# Mutating a minibinder against a C-type lectin domain-containing protein

The target is a C-type lectin domain-containing protein from Pteriomorphia: MRFVLFFTSCLLTFKCAFTEHCSSPYRRIGNGCFIIINDTVSGDAAFAKCLHRGDYLATFETLNEAMLMKYELLKMKTGVHYYIGGRNINRYTPGGDWRWIKQNGDMVKMTYFAFDKGEPNGSLSAPQDCMFFYAARKYSFHSVWCDHGGLVGGYICQRHV

The starting binder is: MSEEEEFQKKLQELMERLYNIVKEELEKFGKEKGVEVSDELIEKIAEKVLMDVVEENEELNPSDEELKELVQERLRELLENF

Structure prediction before any mutation:
């Protein structure tokens, strides 16, 4: 009965025999292990909380990775925005200098942008140097404040498979 | 053919049909937006749609039109604002 459903699921996804499992409570999404946390924090706190777990704030270097996570968030329907590891490292450059911040602190240049229309929209006087999946815009990327004065969200931590 | 073998064959056939429909929709999206869509992405999205269909339905015999509508509905929000 339940073993039949499990067996069928593994056969449907033949790759499950070749894909590394994620330790509970982390979920396998694409090629990464993620935990999605609904407790709301600031953007700066989100970075720190993932590091404290031995993780890093999730990064999505390809459209494939971003789309697979967006699919999961749309399915979950929590209504919570989720901070991710995109960061503007230079406010003085027009449009900013957006990087993915990896576990070791490496700053990987973004090669595609899943930003919503009109994003990123921070300024020198109202900086929005953090990034989240914005629930109100179908979990597109939005720039957002990093500090306590800004909008708060949950966050997504990632660890290596 | 055993019942298990017949069920697996139906799932494989459904996956092949889903793959083709998802490919059509995602490649259309890629052309409209100037965004590269890989075969790997198409395959993974088709797998996710298949698993959702299996979880929600016991019957694995939708018409081609029903399947296309299902895929279009599941992808609508995914592709919006991307």
């Amino acid at each position: 009965m339940r073993f039949v459903l499990f067996f069928t699921s593994c056969l449907l996804t033949f790759k499950c025999a070749f894909t590394e499992h994620c330790s509970s409570p982390y979920r396998r999404i694409g090629n990464g292990c993620f935990i999605i946390i609904n407790d709301t924090v600031s953007g700066d706190a989100a970075f720190a909380k993932c590091l404290h777990r031995g993780d890093y704030l999730a990064t999505f270097e390809t459209l494939n990775e971003a789309m697979l996570m967006k699919y999961e968030l749309l399915k979950m329907k929590t209504g919570v925005h989720y901070y991710i590891g995109g960061r503007n490292i230079n406010r003085y450059t027009p449009g900013g200098d957006w990087r993915w911040i990896k576990q070791n602190g490496d700053m990987v240049k973004m090669t595609y942008f899943a930003f919503d229309k009109g994003e990123p929209n921070g300024s020198l006087s109202a900086p929005q140097d953090c990034m989240f999946f914005y629930a109100a815009r179908k979990y597109s990327f939005h720039s957002v404040w990093c500090d306590h004065g800004g909008l708060v969200g949950g966050y997504i931590c990632q660890r290596h498979v | 053919m055993s019942e298990e073998e017949e069920f697996q064959k139906k799932l494989q056939e459904l996956m092949e049909r889903l793959y083709n429909i998802v490919k059509e929709e995602l490649e259309k999206f890629g052309k409209e937006k100037g965004v590269e869509v890989s075969d790997e992405l198409i395959e993974k999205i088709a797998e996710k749609v298949l698993m959702d269909v299996v979880e929600e339905n016991e019957e694995l015999n939708p018409s081609d039109e029903e399947l296309k509508e299902l895929v279009q509905e599941r992808l609508r929000e995914l592709l919006e604002n991307f």

Nothing here comes from measurement; every structure and every outcome is a computed prediction.

1. Binder K48 rests on target L68 and Y71 and pairs with E72, binder D52 bonds to target Y71 and K75, and binder Q72 has no steady partner. What would you expect K48->F + D52->K + Q72->E to do to predicted binding? Probably weaken it. F48 meets target Y71 and K75, but K52 holds nothing and the binder shifts. The lost salt bridges may be responsible. The starting design remains the current lead.

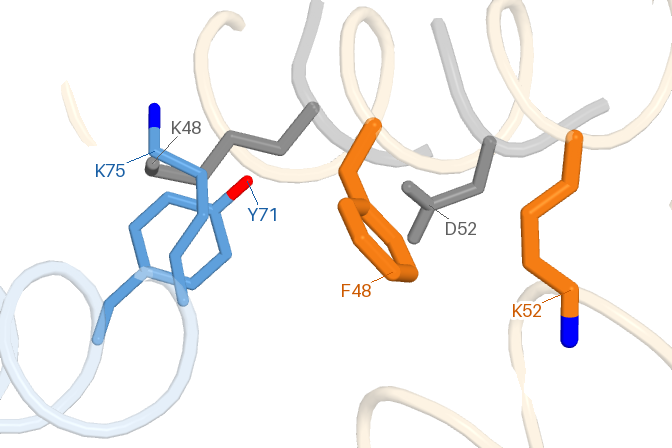
K48->F + D52->K beside target Y71 and K75, with old side chains gray, new ones orange and target residues blue. Each close-up shows one of several predicted models, with close polar atoms joined by dashes; the description keeps to bonds found in a majority of the models.

2. Binder L78 lies against target M67, K70 and Y71, binder E40 grazes target N31 and N64, and binder E43 is unengaged. Is predicted binding diminished in the E40->F + E43->D + L78->I mutant? Yes, greatly. No reliable bound arrangement emerges. Isoleucine, branching nearer the backbone, may fit the leucine's site poorly, though no mutation is isolated.

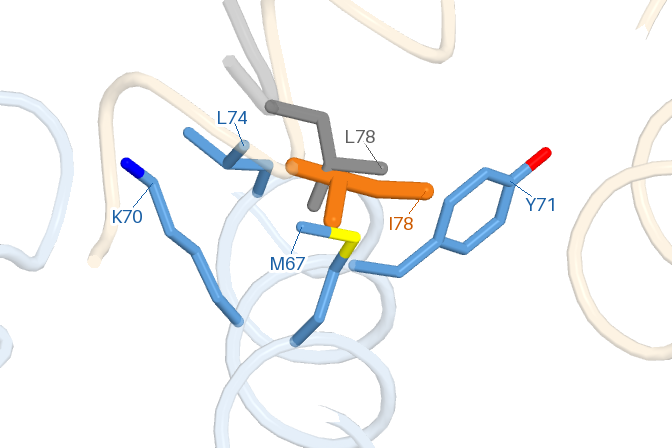
L78->I, overlaid on the earlier pose, with target M67, K70, Y71 and L74.

3. Binder E77 touches target L74 and pairs with K138, while binder E40 skims target N31 and N64. Could you tell me whether E40->R + E77->Q improves predicted affinity? No, it drops sharply. The binder cannot be placed with confidence. Removing acids and adding arginine may suit this lysine-bearing surface badly.

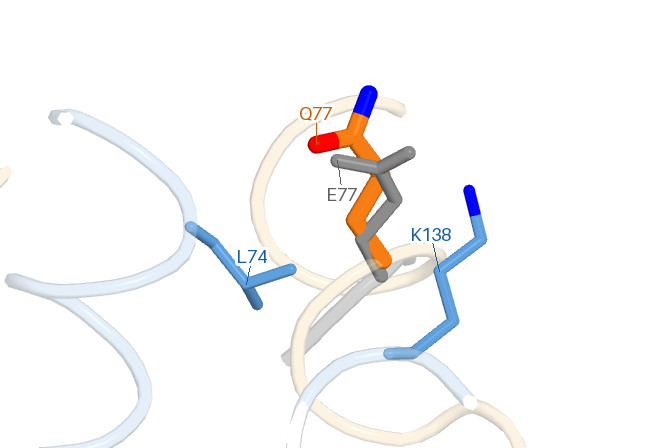
E77->Q with target L74 and K138.

4. Binder E4 brushes target F7, and binder D52 bonds to target Y71 and K75. What should E4->Q + D52->S do to modelled binding, if anything? Probably weaken it a great deal. The complex becomes uncertain, perhaps because serine cannot replace the salt bridge to target K75.

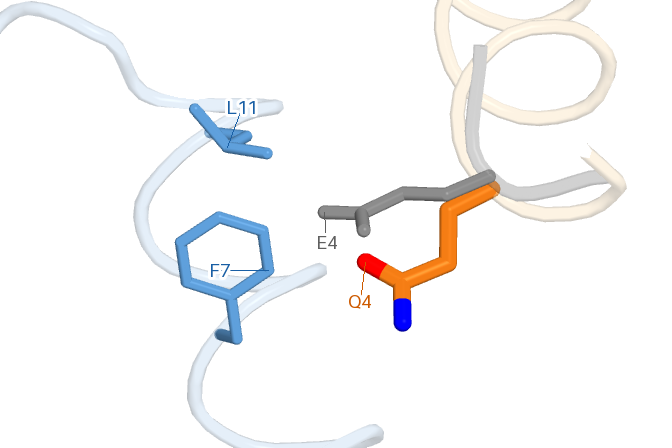
E4->Q, overlaid on the earlier pose, with target F7 and L11.

5. Binder V49 just reaches target Y71, and binder E55 pairs with target K75. Is computed binding diminished by V49->A + E55->L? Yes, severely. No dependable pose results. The lost charge pair could matter, as could thinner packing around the binder's second helix.

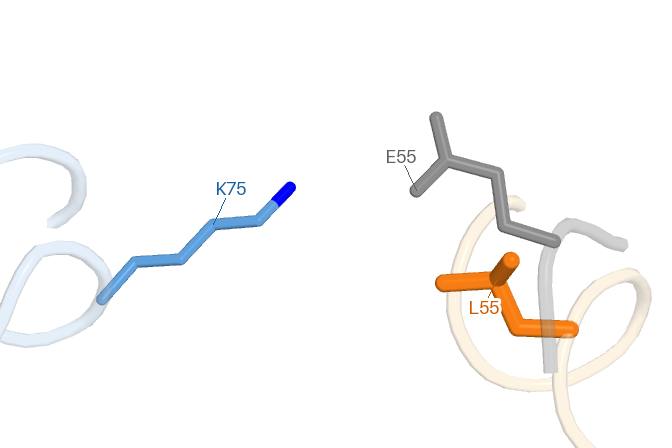
E55->L, overlaid on the earlier pose, with target K75.

6. Binder L11 leans on target L12, binder L41 on target N64 and M67, and binder V49 lightly on target Y71. Can you say whether L11->Y + L41->Y + V49->L improves predicted affinity? No, it falls steeply. The binder's placement is unresolved. Every replacement is larger, so crowding is a plausible cause.

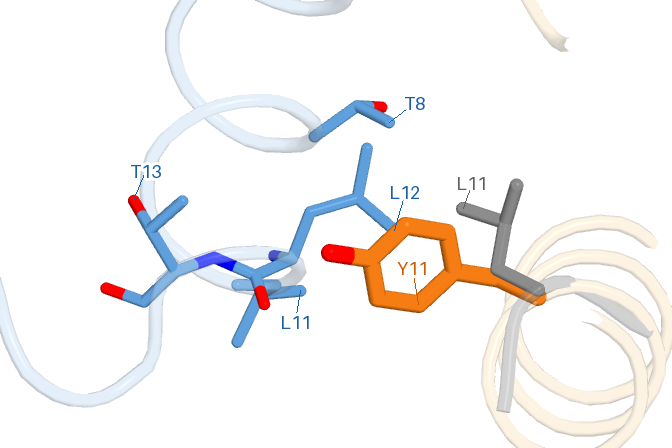
Binder L11->Y, overlaid on the earlier pose, with target T8, L11, L12 and T13.

7. Binder V49 grazes target Y71, while binder L78 nestles among target M67, K70 and Y71. What would you expect from V49->P + L78->F? Much weaker predicted binding. No convincing complex appears. Proline probably disrupts the second helix, and phenylalanine may be too bulky for its site.

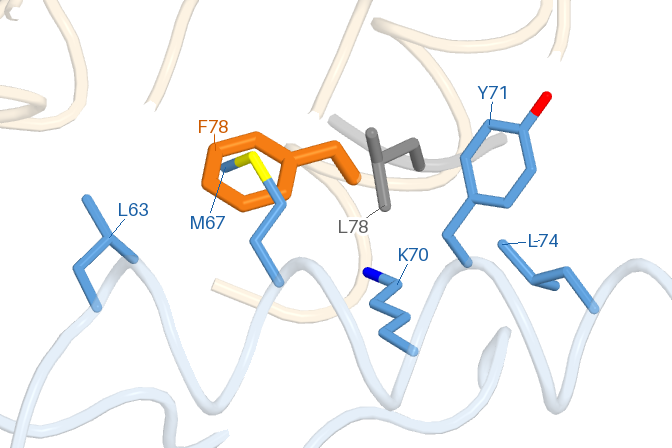
L78->F, overlaid on the earlier pose, with target L63, M67, K70, Y71 and L74.

8. Binder F7 skims target T8, and binder N81 touches target D116 and hydrogen-bonds to the backbone of R137. Is predicted binding diminished in the F7->Y + N81->E mutant? Yes, greatly. Y7 finds no steady partner, while E81 touches target S140 and sits near D116, where like charges probably repel. The pose shifts, and binder K48 and D52 lose their bonds to target E72 and Y71.

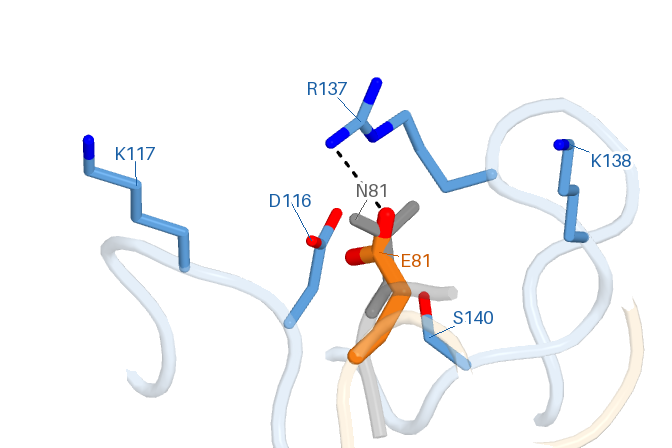
N81->E with target D116, K117, R137, K138 and S140.

9. Binder L41 contacts target N64 and M67, and binder E80 touches target K138 and makes a backbone hydrogen bond with K70. Would you tell me whether L41->I + E80->L improves modelled affinity? No, it drops. The binder shifts, yet both positions keep their partners and I41 adds target L68. These contacts do not explain the decline.

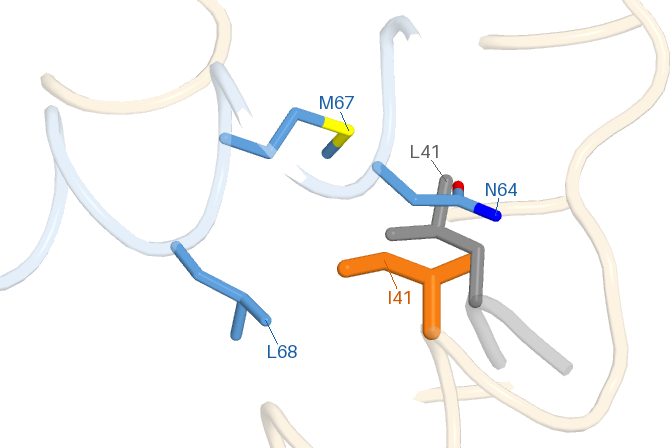
L41->I with target N64, M67 and L68.

10. Binder E58 sits unengaged in a loop, and E77, on the third helix, meets target L74 and K138. What might E58->L + E77->D do to predicted binding? Probably strengthen it. L58 makes no steady contact, while D77 keeps target L74 and the salt bridge to K138, and now also presses against that lysine. A shorter acid may fit more snugly, though either mutation could contribute. This mutant becomes the current lead.

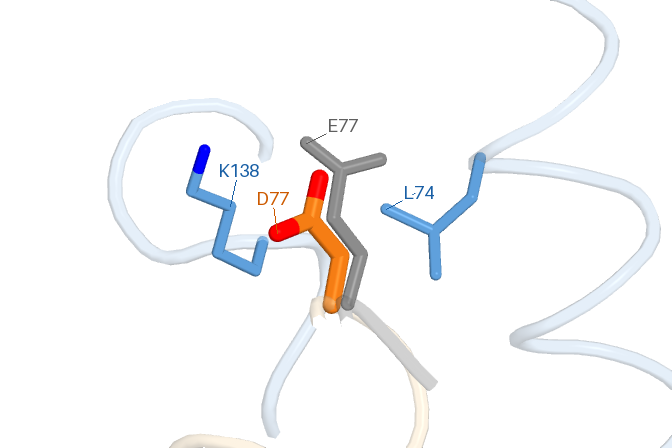
E77->D with target L74 and K138.

11. On the first helix, binder E4 and F7 only brush target F7 and T8, respectively. Is computed binding diminished by E4->G + F7->I? Yes, it is. Neither new residue engages the target, although binder V35 regains target L63. Glycine may loosen the helix, but the contacts offer little explanation.

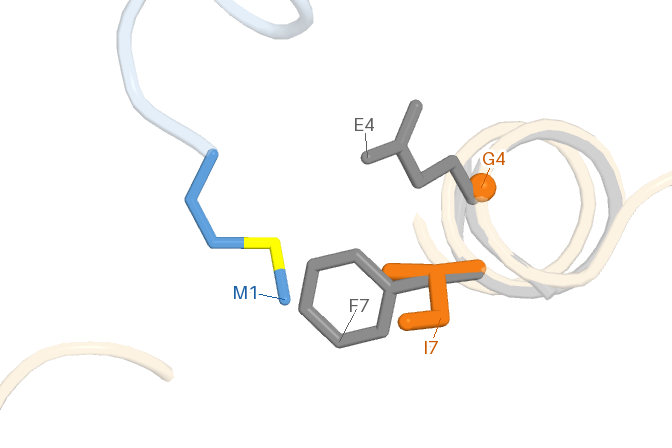
E4->G + F7->I with target M1.

12. Binder Q12 grazes target L12, and binder L75 grazes target Y71. Could you say whether Q12->Y + L75->T improves predicted affinity? No, it declines. Y12 settles on target T8, T75 has no steady contact, and in the shifted pose binder K48 leaves target L68. Threonine may support the third helix less well than leucine.

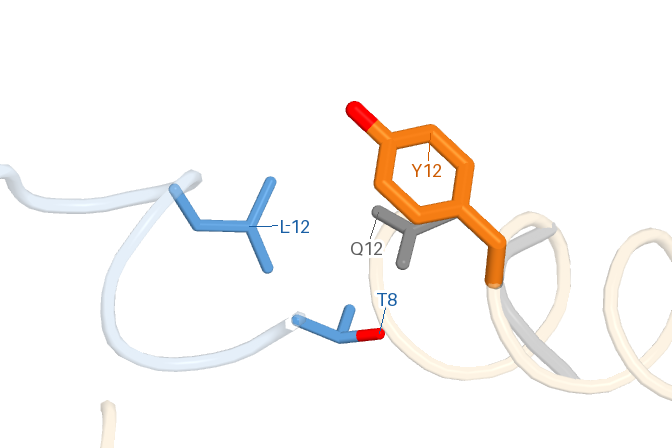
Q12->Y with target T8 and L12.

13. In the current lead, binder L11 rests on target T8, while binder loop residues V37 and E59 are unengaged. What would you expect L11->A + V37->L + E59->D to do to modelled binding? Probably strengthen it. A11 and D59 lack steady contacts, but L37 reaches target N64 and M67. The pose shifts, bringing binder F29 onto target M67 and binder K33 and V35 onto target L63. Broader hydrophobic packing plausibly outweighs the losses, which include binder D52's bond to target Y71. All three mutations carry forward.

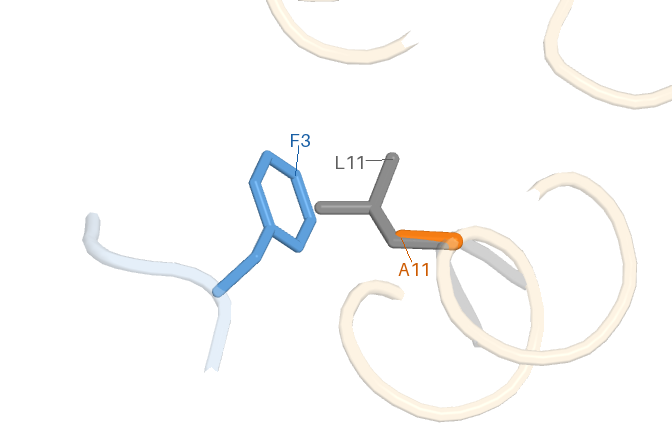
Binder L11->A with target F3.

14. Binder L79 skims target M67, and binder N81 touches target D116. Is predicted binding diminished in the L79->Q + N81->G mutant? Yes, it weakens. Q79 just reaches target K70, and G81 only brushes target A114, F115, D116 and S140. Binder E80 gains a salt bridge to target R137, but that may not repay the loss of a hydrophobic side chain at 79.

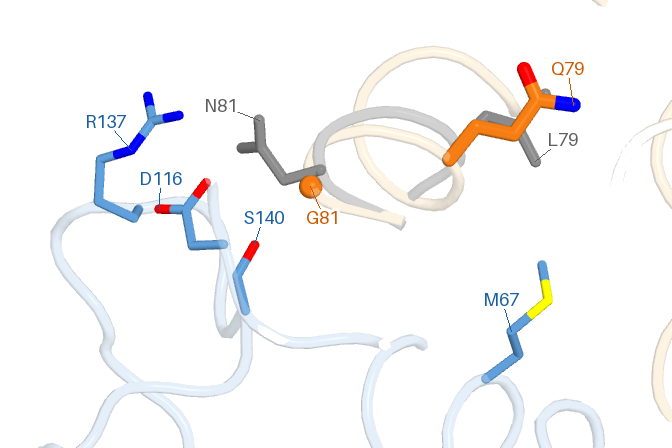
L79->Q + N81->G with target M67, D116, R137 and S140.

15. Binder I45 lies on target Y71, and binder N81 on target D116. Can you tell me whether I45->V + N81->G improves predicted affinity? Yes, it does. V45 keeps target Y71, and G81 again makes only glancing contacts. Valine may fit the ring better, or glycine may let the tail settle. Since the previous mutant shares G81, its decline more likely stems from Q79. This mutant is now the current lead.

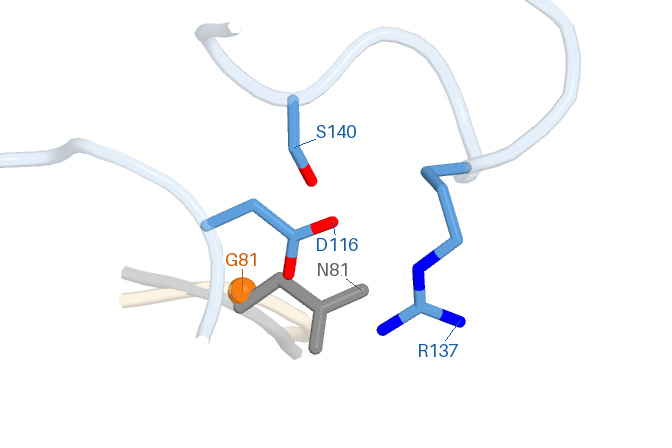
N81->G with target D116, R137 and S140.

16. Binder F29 presses on target M67, which binder L79 grazes, and binder E40 touches target L68 and hydrogen-bonds to the backbone of G30. What should F29->T + E40->Y + L79->V do to computed binding? Probably weaken it greatly. T29 scarcely reaches target M67, V79 loses it, and Y40 lies on target G30 and L68 without the hydrogen bond. The pose shifts, and binder K44 releases target Y71 and E72. Uncovering the methionine is probably part of the cost.

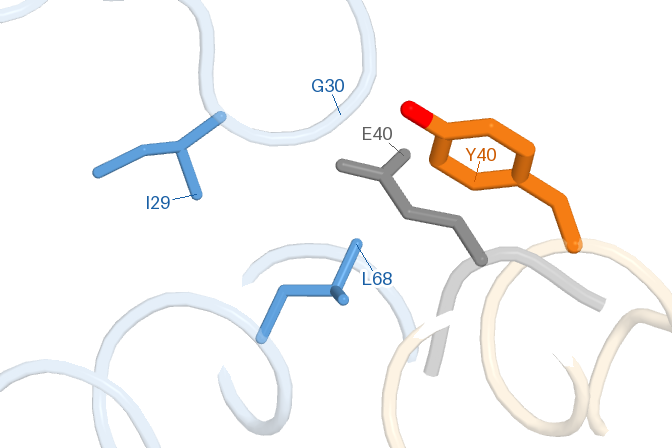
E40->Y with target I29, G30 and L68.

17. Binder L37 covers target N64 and M67, whereas binder D52 and R76 have no steady partners in the current lead. Is predicted binding diminished by L37->V + D52->K + R76->E? Yes, severely. None of the new residues engages the target, and the binder adopts a different pose. Valine seems too short here, though the charge reversals may also contribute.

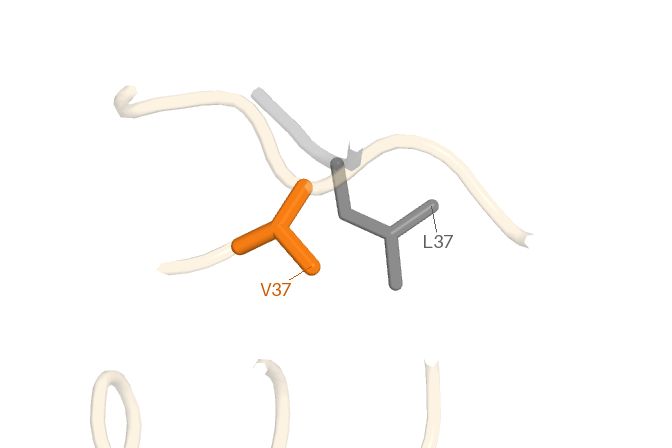
L37->V, with no target residue near enough to draw.

The best design overall is mutant 15, which carries L11->A + V37->L + I45->V + E58->L + E59->D + E77->D + N81->G and is predicted to bind far better than the start: MSEEEEFQKKAQELMERLYNIVKEELEKFGKEKGVELSDELIEKVAEKVLMDVVEENLDLNPSDEELKELVQERLRDLLEGF

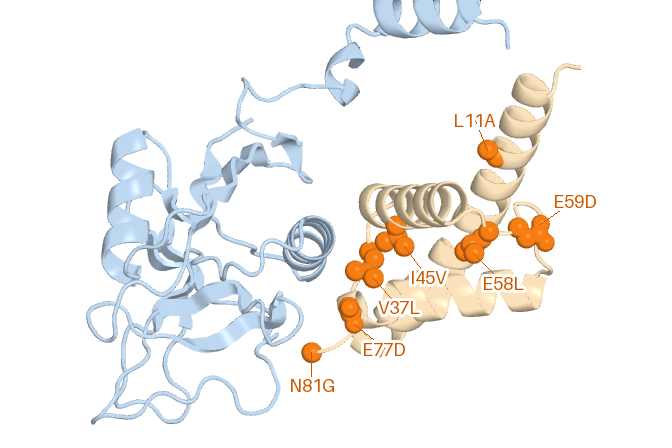
The final complex, with the target pale blue, the binder pale orange and side chains changed from the start as orange spheres.

What, then, does this target want? The predictions favor hydrophobic cover for the helical surface bearing target L63, M67, L68 and Y71. The binder supplies it through aromatic F29 and F82, leucines at 37, 41 and 78, and valines at 35 and 45, with the long side chains of K33 and K48 alongside.

Around that patch, the predictions favor complementary polar groups: binder K44 against target E72, binder D77 against target K138, and binder E80 against target R137. Binder S38 and E40 hydrogen-bond to target N64 and G30, and the binder's C-terminal stretch makes backbone hydrogen bonds with target K70. Glycine is accommodated at binder position 81, and position 11 needs no large side chain.

The mutants they disfavor place an acid near target D116, shorten binder F29 or L37, replace binder L41, L78 or L79, remove the binder's acids at 40, 52, 55 or 77, or put proline or glycine into a helix. Because every mutation here comes with others, each preference remains an inference.